The binder covered a stretch of β-sheet on BolA-like protein 3 from stony corals (Scleractinia), along with a neighbouring helix and several loops. Two phenylalanines lay on this surface among polar and charged side chains. All structures here were predicted, and every verdict on binding was computed from them rather than measured.

The target sequence was: MIYSLIEAESEGEKKIAEILKQNFSASQIAVKDISGGCGAMYEIFVESEDFRGKRQVQQHRLVNKALGDEVKSMHGLRIFTAIPEEK

The starting design, a helical minibinder of 93 residues, was: GVERMLAEASALLGGVPPSDDDIEQGALNKAQMNVKIAERALRKFKKDPSRQTRRRLRMMVRHAIEALRKLIKKSKDPELRRRARRIIRRYLQ

Its second helix lay across the sheet, while its third reached acidic residues in the target's loops. Each trial altered the current lead, meaning the best binder up to that point.

Relative to the starting design, K73R made the predicted interaction much stronger. Lys73, on binder helix 3, had formed a salt bridge with target Glu85, and arginine kept it. The broader guanidinium group may have met the carboxylate more favourably, though the contacts alone did not explain so large a gain. The change was carried forward.

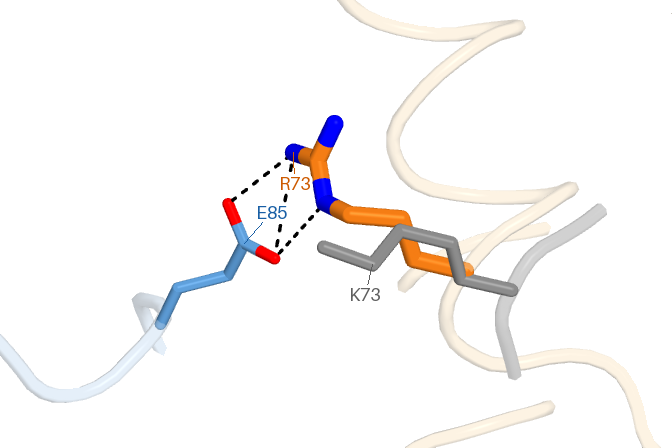
K73R beside target Glu85, with the old side chain in gray, the new one in orange and the target in blue. Throughout, dashed lines are the polar contacts of just the one model drawn; the description keeps to bonds found in a majority of the models.

The binder was next changed by G26L, and severe impairment of predicted binding followed. Gly26, on binder helix 2, had just grazed target Thr81 and Ala82; with leucine, the binder could not be placed reliably. The helix probably passed too close to the strand to admit a large side chain.

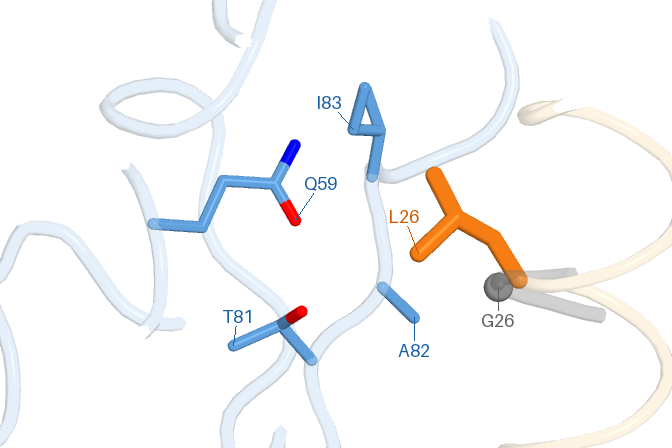
G26L with target Gln59, Thr81, Ala82 and Ile83.

Together, R40V and K44Y hurt modelled binding badly. Binder Arg40 had made salt bridges with target Glu9 and Glu13, and binder Lys44 another with Glu9. Valine found no lasting partner, while tyrosine hydrogen-bonded to Glu9. Removing two positive charges beside an acidic patch was a plausible cause, but the two changes could not be separated.

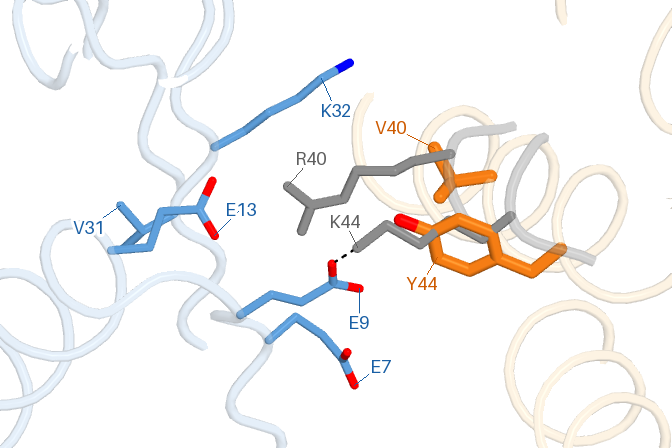
R40V and K44Y with target Glu7, Glu9, Glu13 and Lys32.

Compared with the current lead, I23E weakened the computed interaction. Binder Ile23 had rested against target Ile83, whereas glutamate paired with target Arg52, and binder Lys74 lost its salt bridge to target Glu85. The new ion pair apparently did not repay the loss of hydrophobic contact.

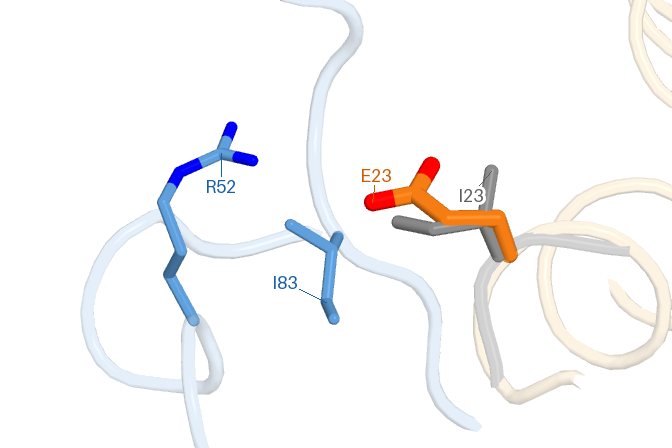
I23E with target Arg52 and Ile83.

With I37P, the result was a decline in predicted binding. Binder Ile37 had leaned on target Glu7, which proline scarcely reached. Binder Asn29, Met33 and Arg40 also lost their packing against target Phe45, Ala30 and Glu9, respectively. Proline lacks the amide hydrogen that a helix needs, so these scattered losses suggested a distorted helix 2.

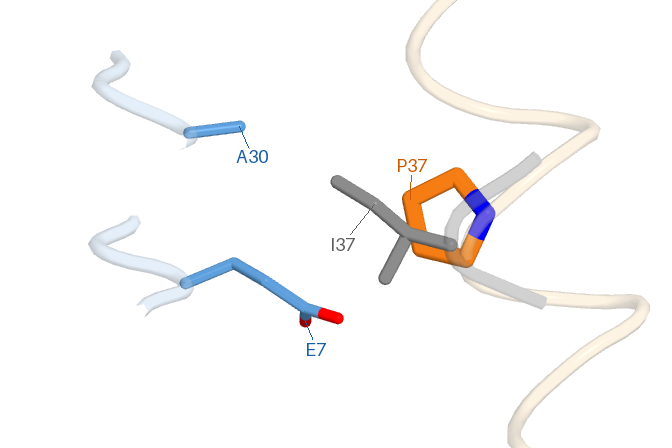
I37P with target Glu7 and Ala30.

The combination of I37L and K70S was neutral for modelled binding and was not kept. Leucine preserved the contact with target Glu7. Serine gave up binder Lys70's salt bridge to target Glu47 and its hydrogen bond to the backbone of target Ile83, and the bridge from binder Lys74 to target Glu85 went too. Unless leucine compensated, those polar links were worth little overall.

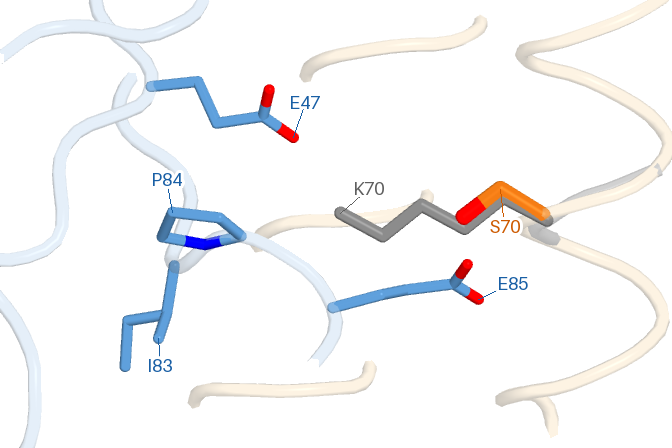
K70S with target Glu47, Ile83, Pro84 and Glu85.

Against the current lead, Q25H made the predicted interaction far weaker. Binder Gln25 had lain against target Gln56, and histidine did likewise, even adding a hydrogen bond. Binder Lys74 again lost its bridge, but that had just happened without a net penalty, so the contacts left this result unexplained.

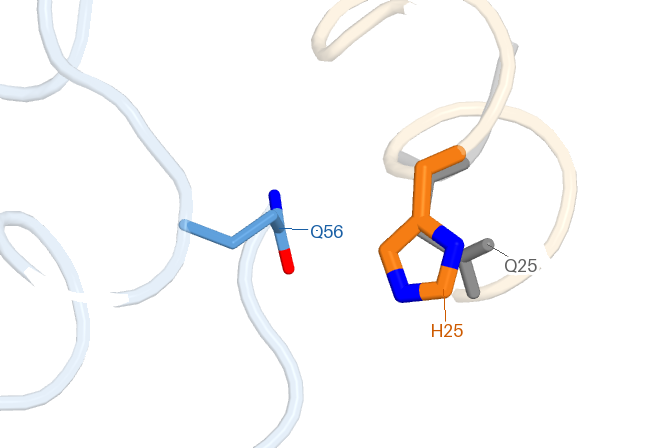
Q25H beside target Gln56.

The change D22L brought a steep fall in computed binding. Binder Asp22 had nestled against target Arg55, formed a salt bridge with it and hydrogen-bonded to the backbone of target Gln56. Leucine could supply neither polar interaction, which probably explained why no dependable binding arrangement emerged.

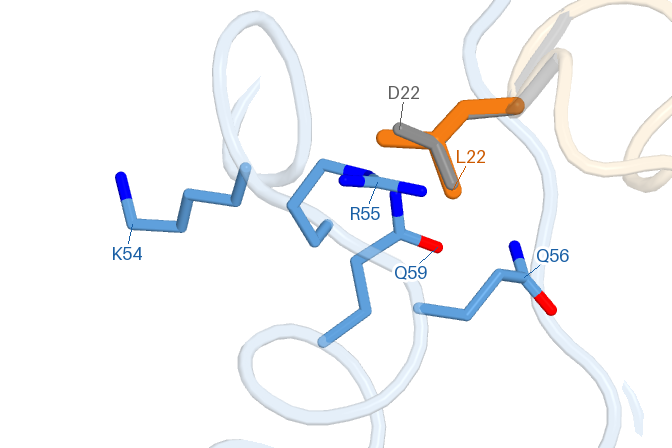
D22L laid onto the earlier design's pose, with target Lys54, Arg55, Gln56 and Gln59.

I37V made no real difference to predicted binding, and the current lead stood. Valine met target Glu7 as isoleucine and leucine had, suggesting that the exact aliphatic shape mattered little provided the helix stayed regular.

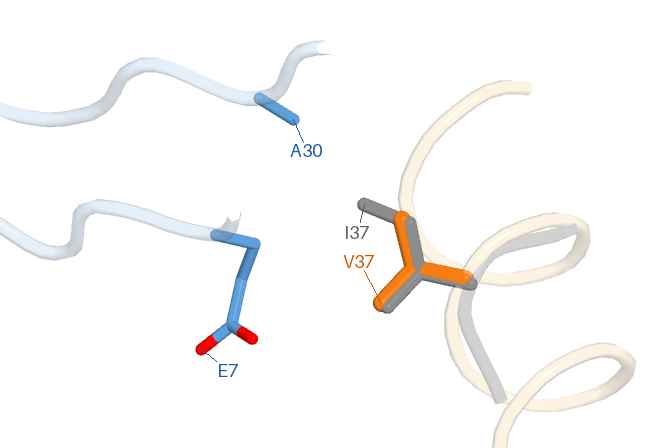
I37V with target Glu7 and Ala30.

G26K left the modelled interaction much weaker than that of the current lead. Glycine's light contact with target Thr81 and Ala82 gave way to an uncertain placement of the whole binder. Since a charged and a hydrophobic replacement had fared alike, lack of room was the likeliest reason.

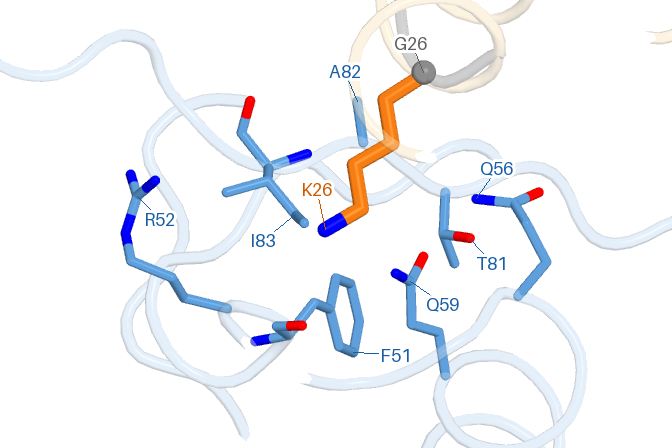
G26K laid onto the earlier design's pose, with target residues including Gln59, Thr81, Ala82 and Ile83.

When the binder received K30H, predicted binding was heavily impaired. Binder Lys30 had stretched over target Phe45 and formed a salt bridge with target Glu47, but the histidine variant had no convincing docked position. Shorter and mostly uncharged, histidine presumably could not combine lysine's aliphatic reach with a positive tip.

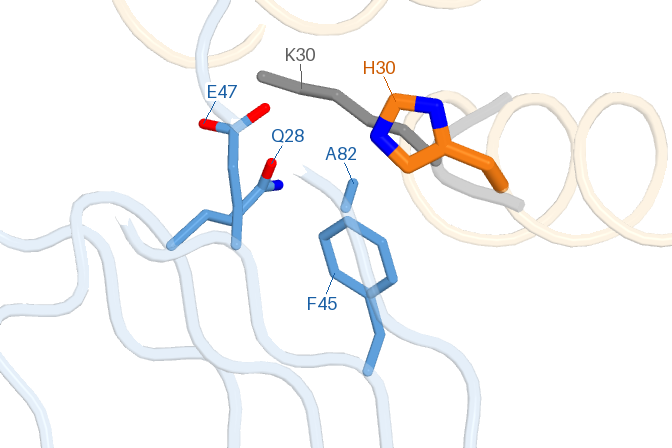
K30H with target Gln28, Phe45, Glu47 and Ala82.

The K74Q change helped computed binding and joined K73R in the current lead. Binder Lys74 had been salt-bridged to target Glu85, which glutamine only brushed, and binder Arg40 stopped packing against target Glu9. These losses offered no direct explanation, although with binder Arg73 already engaging Glu85, a second positive charge may have been superfluous.

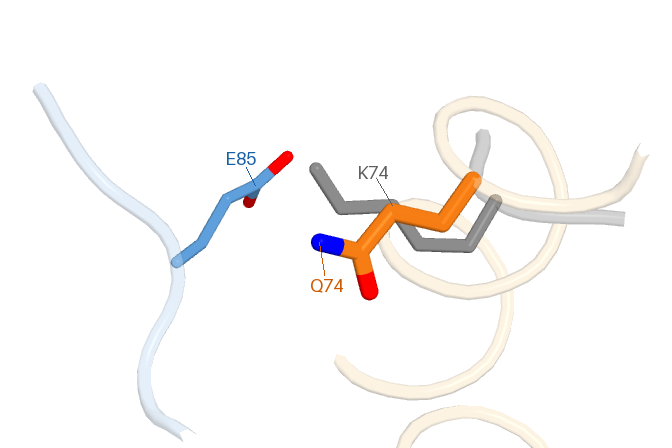
K74Q beside target Glu85.

Relative to that design, N34D, R56P and K70E together made the predicted interaction far weaker, leaving no trustworthy model of the complex. Binder Asn34 had hydrogen-bonded to target Gln28, while binder Arg56 and Lys70 had paired with target Glu7 and Glu47. Either proline in helix 3 or added negative charge near target glutamates could have been responsible.

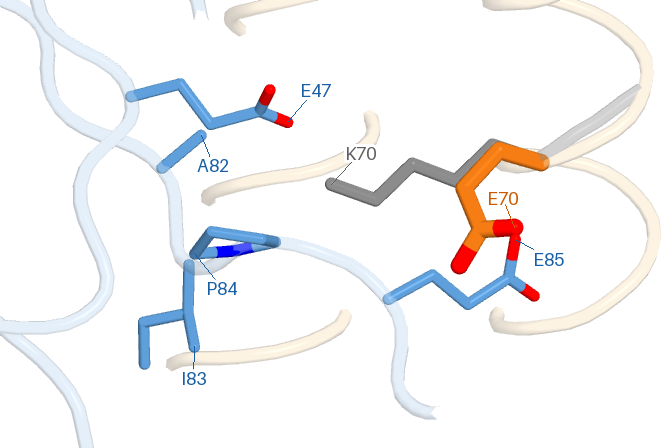
K70E laid onto the earlier design's pose, with target Glu47, Ile83 and Glu85.

The binder was then changed by R40W and M60K; predicted binding improved, and both were carried forward. Binder Arg40 had by now settled against target Lys32, which tryptophan hardly touched. Binder Met60 had only skimmed target Glu7, whereas lysine formed a salt bridge with it. That bridge was an appealing explanation, but neither change was tested alone.

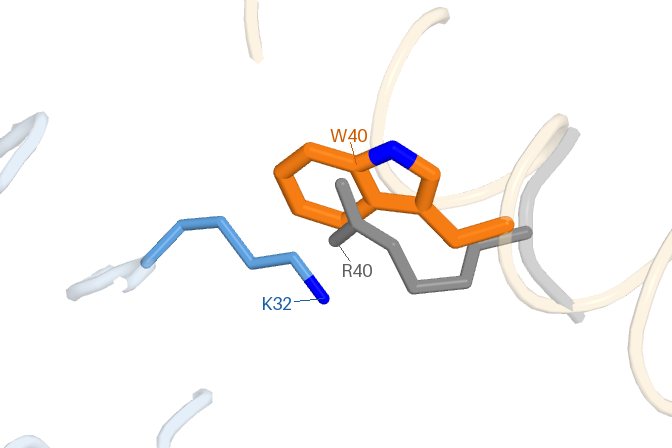
R40W beside target Lys32.

The set W40R, K70A and A84L helped modelled binding and became the current lead. Binder Arg40 returned to target Lys32 despite their like charges. Binder Ala70 surrendered lysine's links to target Glu47 and Ile83, and position 84, on binder helix 4, had no persistent target contact before or after. The contacts did not account for the gain; better helix stability or internal packing was possible, but no single change could be credited.

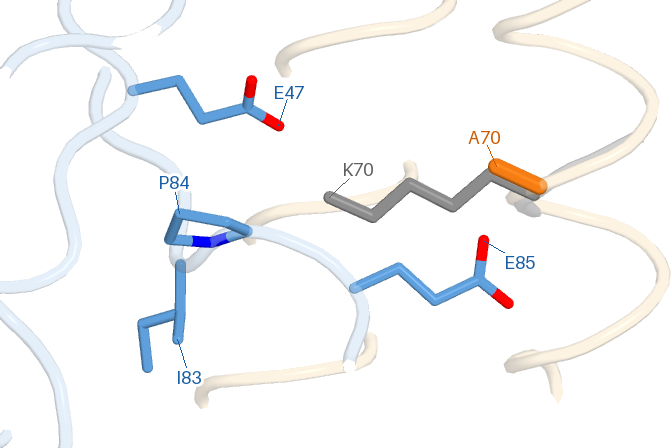
K70A with target Glu47, Ile83, Pro84 and Glu85.

Compared with the current lead, Q32I and A70Q made the predicted interaction neither stronger nor weaker, and they were not kept. Binder residue 32 had no stable target partner in either form, while binder Gln70 lay more fully against target Glu85 than alanine had. Binder Met33 exchanged contact with target Ala30 for Phe80, apparently to no net advantage.

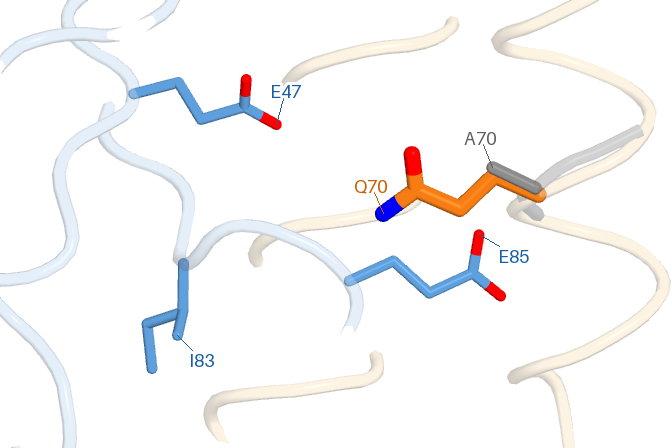
A70Q with target Glu47, Ile83 and Glu85.

The best design overall carried M60K, K70A, K73R, K74Q and A84L, with the original Arg40 restored. Its interface was modelled with confidence, and its predicted binding was far better than that of the start.

Its sequence was: GVERMLAEASALLGGVPPSDDDIEQGALNKAQMNVKIAERALRKFKKDPSRQTRRRLRMKVRHAIEALRALIRQSKDPELRRRLRRIIRRYLQ

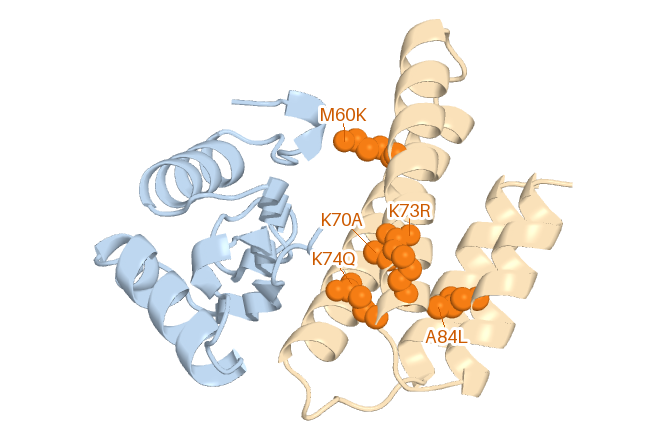
The final complex, with the target in pale blue, the binder in pale orange and side chains that differ from the start as orange spheres.

The predictions favoured a binder whose second helix fitted closely against the sheet. That meant aspartate at 22 for target Arg55 and the Gln56 backbone, glutamine at 25 against target Gln56, glycine at 26 over target Thr81 and Ala82, and lysine at 30 across target Phe45 and Glu47. Position 37 accepted isoleucine, leucine or valine. Binder Asn29 and Met33 covered the target's phenylalanines, though neither was varied.

Around this core, the favoured designs offered positive side chains to the target's acidic loops: binder Lys44, Arg56 and Lys60 towards target Glu7 and Glu9, and arginine rather than lysine at 73 for target Glu85. Not every salt bridge was needed, since glutamine was preferred at binder position 74 and neutral residues served at 70. The predictions argued against bulk at 26, leucine at 22, glutamate at 23, histidine at 25 or 30 and proline within the contacting helices. Less certainly, because those changes came in groups, they also disfavoured stripping positive charge from both 40 and 44 or adding acids near the target's glutamates.